Nanobody replacements against a Nocardia acyl carrier protein

The target is an acyl carrier protein from Nocardia.

Target sequence: MTHNRIHTSSEVTDTVLRMFGTELDTEVRPHDAISDLSAIDSVKLMRLVTDLEDHYRISLDDDAVFTVTTVGDLIDLVSTTLDSQP

Starting nanobody (both chains are numbered sequentially, without an antibody scheme): QVQLVESGGGVVQPGRSLRLSCAASGSGFILLVMGWYRQAPGKQRELVASINLILDTTNYADSVKGRFTISRDNSKNTMYLQMNSLKPEDTAVYYCYAIASTLDSSGNRVRGIYWGQGTQVTVSS

In silico complex, binder last:
Amino acid sequence: MTHNRIHTSSEVTDTVLRMFGTELDTEVRPHDAISDLSAIDSVKLMRLVTDLEDHYRISLDDDAVFTVTTVGDLIDLVSTTLDSQP
Amino acid sequence: QVQLVESGGGVVQPGRSLRLSCAASGSGFILLVMGWYRQAPGKQRELVASINLILDTTNYADSVKGRFTISRDNSKNTMYLQMNSLKPEDTAVYYCYAIASTLDSSGNRVRGIYWGQGTQVTVSS
């Protein structure tokens, strides 16, 4: 049994990077600023966030989602939200 | 629900200015992002400018940087796009959009994207 729940930080990282990479048709890394990704805008970001919420069956806080600056910040938000699940 | 109404489009000569307005109305909503897309005939819809209303930060397409300014009037729940030094390639239908959080009948937050009907901007001599 892992020290983390069902989803590890590594699994969340891989999933977020894959989902972003697929949507944007480019390689995405955690240190990438969301504003610097050439194909992303707020509409695409909302779609990616919704897909992550569906994938993990979680609800991400809207204020937190729209204050992240890097892809890694979003990964941390997802991981923290998963750790808070009962 | 959020309703968006654009205004301010028109026909102008190159080098002139226009100011677009987008008024949001409805009840029980929190605006997260507002912005503008445009679509020229035969082209894909493209982002022009947006404002993150949580961080109060702005984003602009490279083609409009330095010429367009997005802003918000807090007292009127209205967003503006000031378009200076207009060029023929700015000719398009401009669509206001918003990302907003609303409360459903059970009190749960529901996130959605809302679009205006569009306003025509034509830059021609």

Every structure and every effect on binding described here is computed, not measured.

Step 1. If the binder carried Leu32→His/Arg111→Phe, would its binding to the target get stronger? Prediction: No, it would weaken greatly. In the parent sequence, meaning the best design so far, CDR1 Leu32 touches target Asp62 and Phe66. CDR3 Arg111 lies against target Met46 and Phe66, forms salt bridges with Glu53 and Asp62, and hydrogen-bonds to the Leu60 backbone. The variant cannot be placed reliably, but phenylalanine can supply none of those polar bonds, a plausible cost.

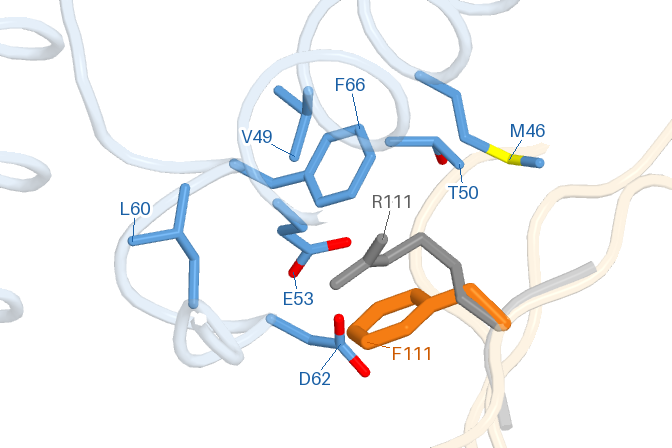
Arg111→Phe, overlaid on the parent's pose near target Met46, Glu53 and Asp62, with the old side chain gray, the new one orange and target residues blue. Each close-up shows one of several predicted models, with close polar atoms joined by dashes; some don't hold up in repeat predictions, and the text doesn't count them.

Step 2. Does the Asn52→Val/Ile99→Met variant enhance binding? Prediction: No, it reduces binding sharply. CDR2 Asn52 hydrogen-bonds to the backbone of target Phe66, while CDR3 Ile99 rests on target Ser42, Met46 and Phe66. Valine cannot make that side-chain bond, and flexible methionine may fit less snugly than branched isoleucine. Without a dependable pose, either remains suspect.

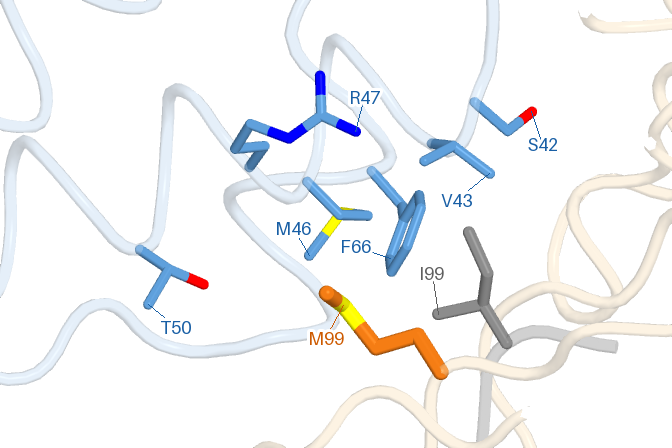
Ile99→Met near target Ser42, Met46 and Phe66.

Step 3. Does the Ile54→Phe/Leu55→Glu variant gain or lose affinity? Prediction: It loses affinity. Both original CDR2 side chains lean on target Thr67. The variant's placement is uncertain, so the reason is too: the ring may be too bulky, or glutamate may be unwelcome on this acidic target.

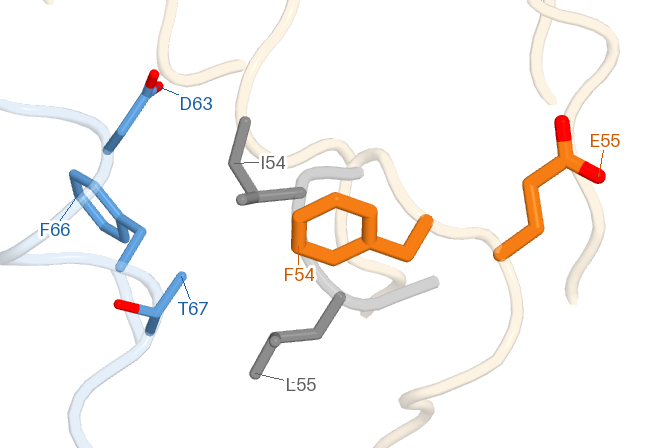
Ile54→Phe/Leu55→Glu, overlaid on the parent's pose near target Asp63, Phe66 and Thr67.

Step 4. Is binding preserved in the Val33→Thr/Ser101→Gln/Ile113→Arg variant? Prediction: No, it is greatly reduced. CDR1 Val33 touches target Ser42 and Phe66. In CDR3, Ser101 hydrogen-bonds to target Asp62, and Ile113 covers target Val43 and Met46. Putting a charge on that hydrophobic patch could be costly, though no trustworthy pose emerges to separate the three effects.

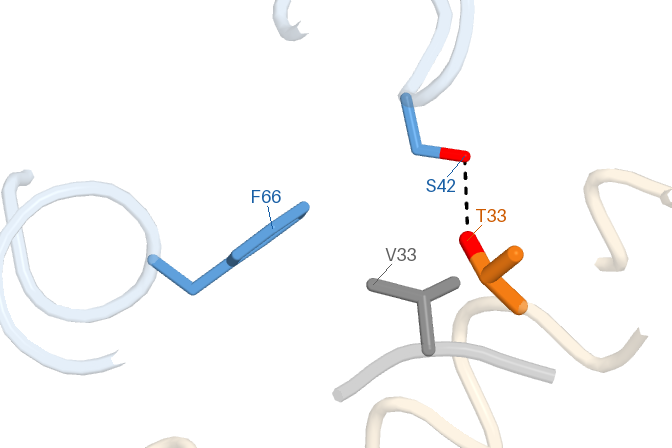
Val33→Thr beside target Ser42 and Phe66.

Step 5. Would Leu32→Arg/Asn52→Leu make the binder better? Prediction: Probably not; it looks about the same. Arg32 keeps the contact with target Phe66 and adds salt bridges to Asp62 and Asp63. Leu52 trades a backbone hydrogen bond for nonpolar contact with Phe66, and binder Leu55 leaves target Thr67. Gains and losses may cancel, and the starting design remains the parent sequence.

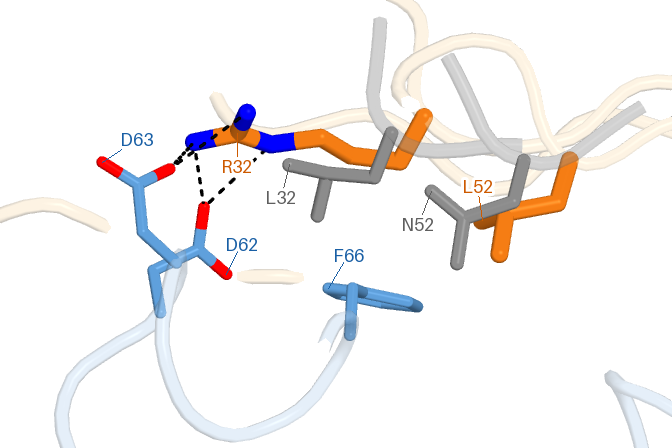
Leu32→Arg/Asn52→Leu near target Asp62, Asp63 and Phe66.

Step 6. Would Asn52→Met/Arg111→Leu leave the binder binding any differently from the parent sequence? Prediction: Yes, far more weakly. No convincing pose is found. Since a nonpolar residue at binder position 52 is tolerated in step 5, suspicion falls more on Leu111, which cannot pair with target Glu53 and Asp62.

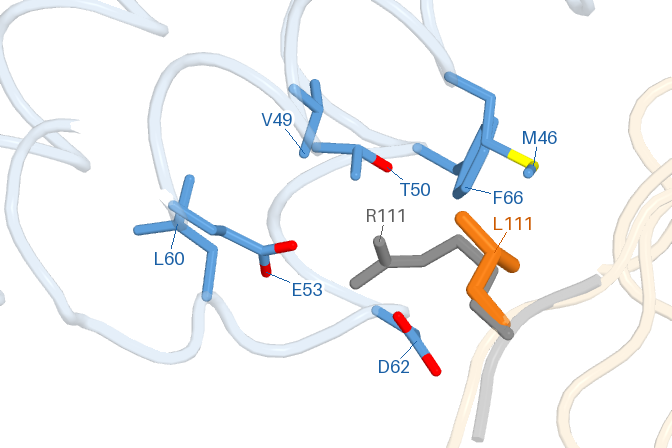
Arg111→Leu, overlaid on the parent's pose near target Met46, Glu53 and Asp62.

Step 7. If the binder carried Ile54→Asn/Gly112→Asp, would its binding get stronger? Prediction: Yes, it would. Where Ile54 leans on target Thr67, Asn54 hydrogen-bonds to both the side chain and backbone of Asp63 and touches Phe66. A small amide seems suited to this polar stretch of helix. CDR3 position 112 only grazes target Met46 before and after, making Asn54 the likelier contributor, though it is not tested alone. This variant becomes the parent sequence.

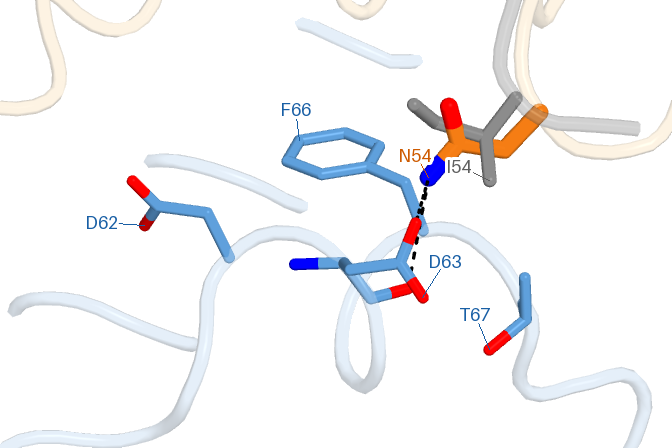
Ile54→Asn near target Asp63, Phe66 and Thr67.

Step 8. Does the Leu32→Tyr/Val110→Lys variant enhance binding? Prediction: Yes, it enhances binding. Tyr32 keeps leucine's contacts with target Asp62 and Phe66 and extends to Asp63, although binder Ser101 loses its bond to Asp62. A ring tipped with a hydroxyl plausibly suits this mixed aromatic and acidic surface. CDR3 position 110 has no lasting contact either way, but lysine could add distant attraction to the acidic target. Both replacements are carried forward.

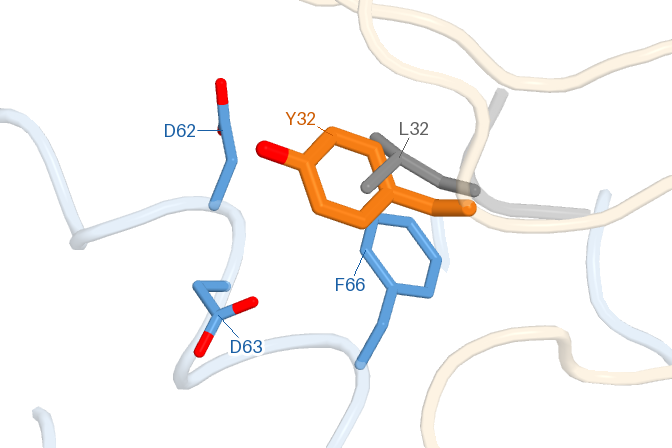
Leu32→Tyr beside target Asp62, Asp63 and Phe66.

Step 9. Does the Val33→Ser/Asn59→Thr/Asn108→Arg variant gain or lose affinity? Prediction: Neither; affinity is essentially unchanged. Ser33 exchanges valine's contacts with target Ser42 and Phe66 for a hydrogen bond to Ser42, perhaps an even trade, and binder Arg111 slips off Phe66. CDR2 position 59 loses a faint touch on target Ile40, while CDR3 position 108 stays unengaged. The parent sequence stands.

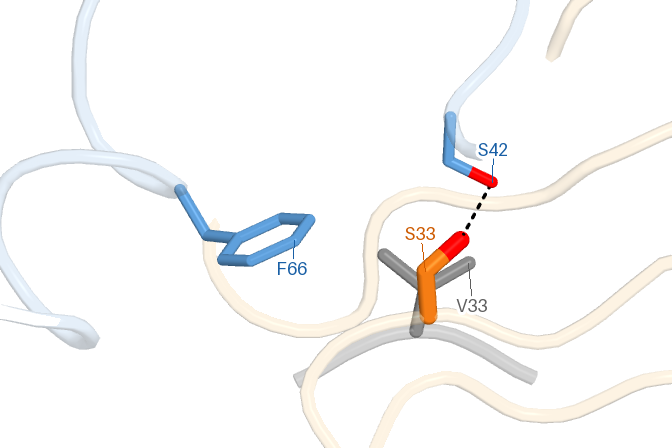
Val33→Ser beside target Ser42 and Phe66.

Step 10. Is binding preserved in the Asn54→Tyr/Arg109→His variant? Prediction: No, it is reduced. Tyr54 still hydrogen-bonds to target Asp63, but lacks asparagine's bonds to the Asp63 backbone and Thr67, and its contact with Phe66. Binder Tyr32 also loses Asp63, so the ring may be crowding this corner. CDR3 position 109 only brushes target Asp62 in either form, though histidine gives up most of the positive charge.

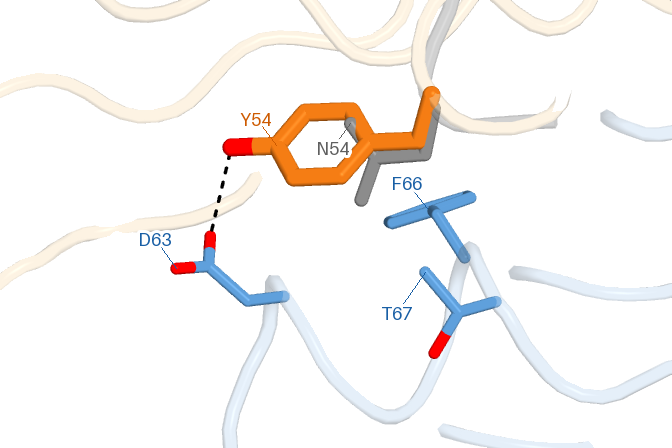
Asn54→Tyr near target Asp63, Phe66 and Thr67.

Step 11. Would Arg111→Met/Asp112→Glu make the binder better? Prediction: Probably not; it looks worse. Met111 retains arginine's contacts with target Met46, Asp62 and Phe66, but not the salt bridges to Glu53 and Asp62. Position 112 stays acidic and peripheral, which suggests that the charge at 111 matters beyond simply filling the space.

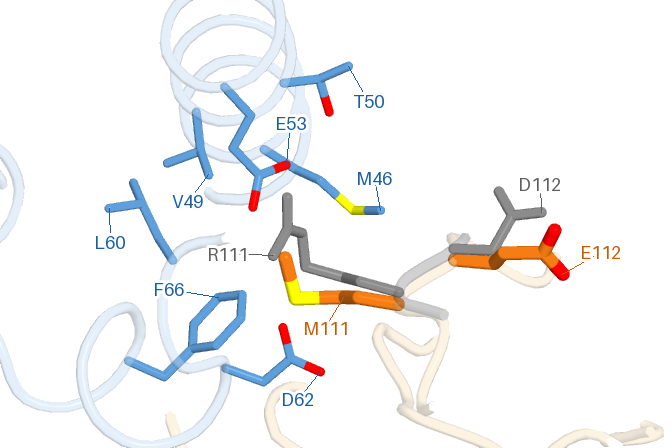
Arg111→Met/Asp112→Glu with target Met46, Glu53, Asp62 and Phe66.

Step 12. Would Leu55→Ile/Asn59→Thr/Ile113→Val leave the binder binding any differently? Prediction: Yes, more strongly. Ile55 keeps target Thr67 but releases Thr69, Thr59 settles against target Ser35 and Ala39, and the smaller Val113 still covers target Val43 and Met46. In the binder's framework, Tyr37 gains hydrogen bonds to the backbone of target Ser42 and Val43, and Leu47 reaches Ala39. Thr59 makes no steady contact in step 9, so the combination may be reseating the binder. It becomes the parent sequence.

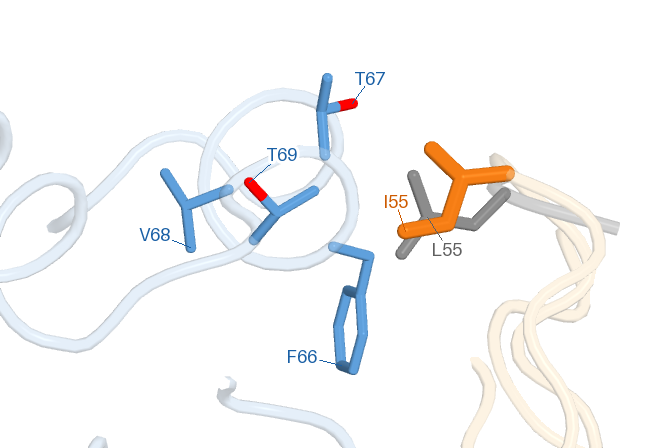
Leu55→Ile near target Phe66, Thr67 and Thr69.

Step 13. If the binder carried Thr59→Gln/Arg111→Lys, would its binding get stronger? Prediction: No, it would weaken instead. Lys111 keeps the salt bridges to target Glu53 and Asp62 and bonds to the Leu60 backbone, but loses Phe66. The longer Gln59 leaves target Ser35 and Ala39 for Asp41 and the Ile40 backbone, and binder Tyr37 loses its new backbone bonds. Either replacement could be responsible.

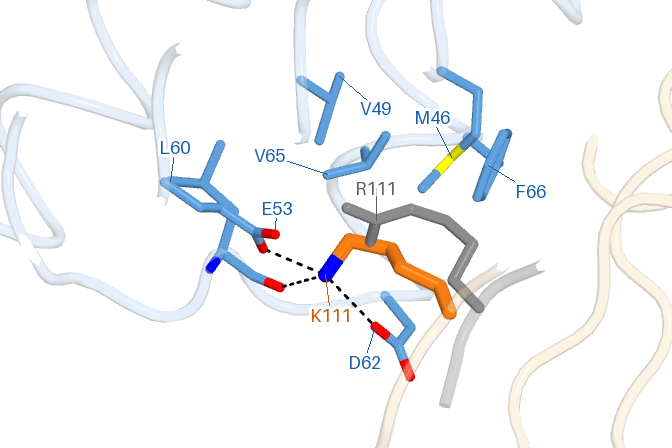
Arg111→Lys among target Met46, Glu53, Leu60 and Asp62.

Step 14. Does the Asn54→Arg/Ile55→Leu/Asp112→Gly variant enhance binding? Prediction: No, it reduces binding greatly. Arg54 gains a salt bridge to target Asp63 but gives up asparagine's hydrogen bonds to that residue's backbone and to Thr67. The restored Leu55 still touches Thr67, the restored Gly112 only skims target Met46, and binder Tyr37 again loses its backbone bonds. An added charge pair apparently cannot offset the altered fit.

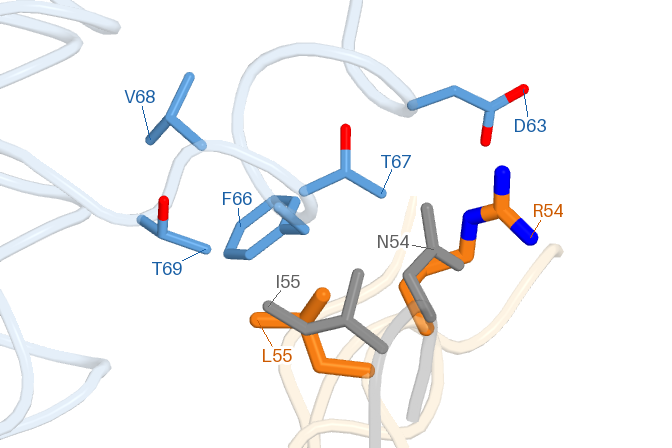
Asn54→Arg/Ile55→Leu near target Asp63, Phe66 and Thr67.

Step 15. Does the Val33→Ala/Thr59→Leu/Arg111→Lys variant gain or lose affinity? Prediction: It loses a great deal. Ala33 hardly reaches target Phe66, and Lys111 again keeps the salt bridges while leaving that ring. Leu59 moves from target Ser35 and Ala39 to Asp41, a poor partner for a hydrocarbon, and binder Tyr37's backbone bonds disappear. Thinner cover on Phe66 may contribute, though step 9 tolerates a similar loss.

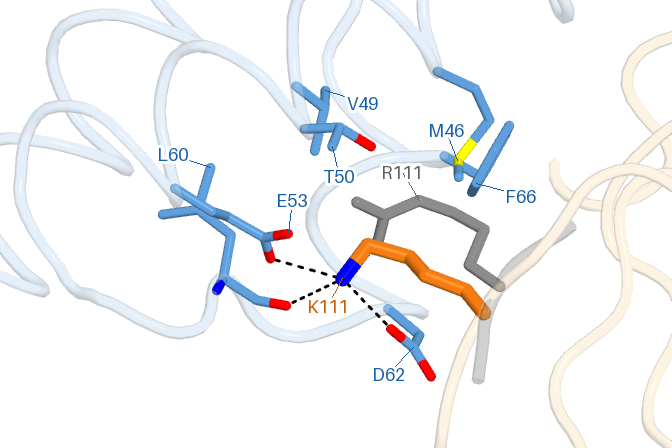
Arg111→Lys with target Glu53, Asp62 and Phe66.

Step 16. Is binding preserved in the Ile55→Thr/Ile99→Gln/Arg109→Tyr variant? Prediction: No, it drops steeply. In the parent sequence, Ile55 touches target Thr67, Ile99 covers Met46 and Phe66, and Arg109 now forms a salt bridge with Asp61. The variant sits differently: Tyr109 lands on target Val43, while Thr55 and Gln99 make only glancing contacts elsewhere. Losing both hydrophobic cover and a charge pair may undo the original arrangement.

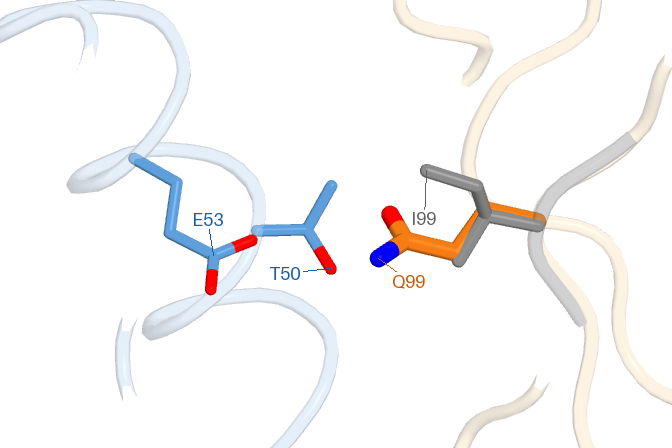
Ile99→Gln near target Thr50 and Glu53, with the parent overlaid on the variant's pose.

Step 17. Would Ile55→Leu/Arg111→Asn make the binder better? Prediction: Probably not; it looks much worse. Short, neutral Asn111 touches target Met46 and hydrogen-bonds to Asp62, but loses Phe66 and the salt bridges, probably the larger cost. Leu55 regains target Thr69, while binder Tyr37's backbone bonds vanish, as they do in step 14.

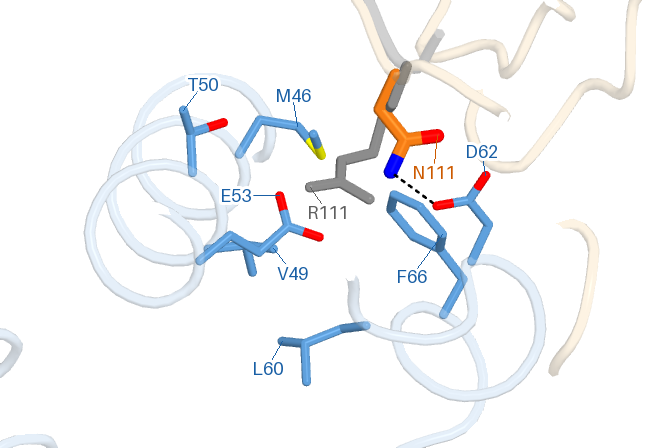
Arg111→Asn near target Met46, Glu53, Asp62 and Phe66.

Step 18. Would Thr59→Gln/Ile99→Asn leave the binder binding any differently? Prediction: Yes, much more weakly. The variant has no reliable placement. Gln59 also appears in the milder loss of step 13, so a further penalty plausibly comes from polar Asn99 replacing the isoleucine that covers target Met46 and Phe66.

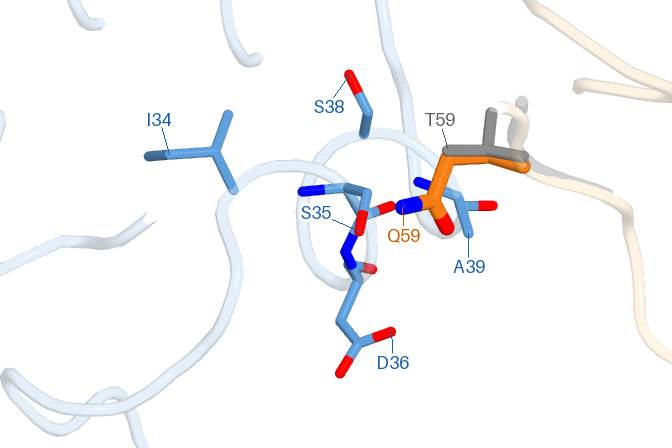
Thr59→Gln, overlaid on the parent's pose near target Ser35, Ser38 and Ala39.

Step 19. If the binder carried Asn52→Asp/Arg111→Ile, would its binding get stronger? Prediction: No, it would weaken, and the binder takes up another position. Asp52 leaves the target's Phe66 backbone to hydrogen-bond with Ser42, close to the like charge of Asp41. Ile111 forms no salt bridges and only grazes target Met46 and Arg47. Charge repulsion and the missing arginine could both contribute.

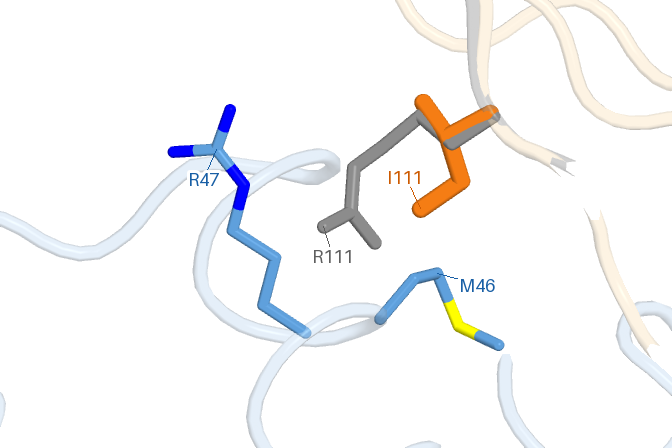
Arg111→Ile near target Met46 and Arg47, with the parent overlaid on the variant's pose.

The best design overall comes from step 12 and carries Leu32→Tyr/Ile54→Asn/Leu55→Ile/Asn59→Thr/Val110→Lys/Gly112→Asp/Ile113→Val. It is predicted to bind far better than the starting nanobody, with a confidently modelled interface.

Final sequence: QVQLVESGGGVVQPGRSLRLSCAASGSGFILYVMGWYRQAPGKQRELVASINLNIDTTTYADSVKGRFTISRDNSKNTMYLQMNSLKPEDTAVYYCYAIASTLDSSGNRKRDVYWGQGTQVTVSS

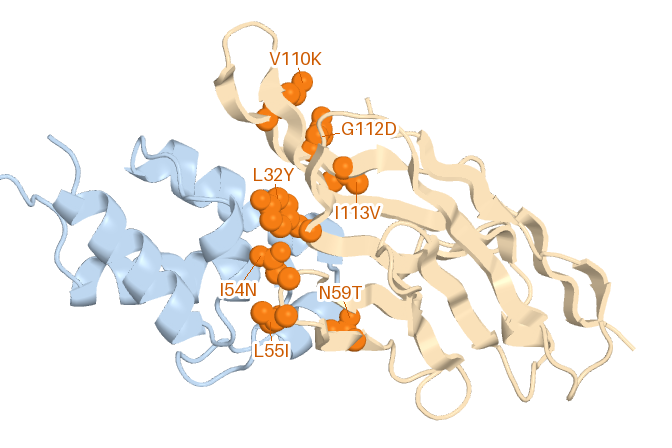
The final complex, with the target pale blue, the binder pale orange and side chains that differ from the start as orange spheres.

What does this target want from a binder? The predictions favor hydrophobic cover over its helical Val43, Met46 and Phe66, supplied by binder Val33, Ile99 and Val113, with polar partners for the surrounding acids. Binder Arg111 serves both needs, lying along Met46 and Phe66 while pairing with Glu53 and Asp62. Around target Asp61 to Thr67, they favor aromatic Tyr32, small hydrogen-bonding Asn52, Asn54 and Ser101, branched Ile55 and positive Arg109. At the other end, compact Thr59 meets target Ser35 and Ala39, while binder Tyr37 and Tyr97 hydrogen-bond around target Asp41 and Ser42.

The predictions disfavor replacing binder Arg111, even with lysine, or Ile99, and putting bulky residues at 54, larger ones than threonine at 59, or a charge at 113. Extra salt bridges do not guarantee a predicted gain. Because every step combines replacements, these preferences for individual positions remain inferences.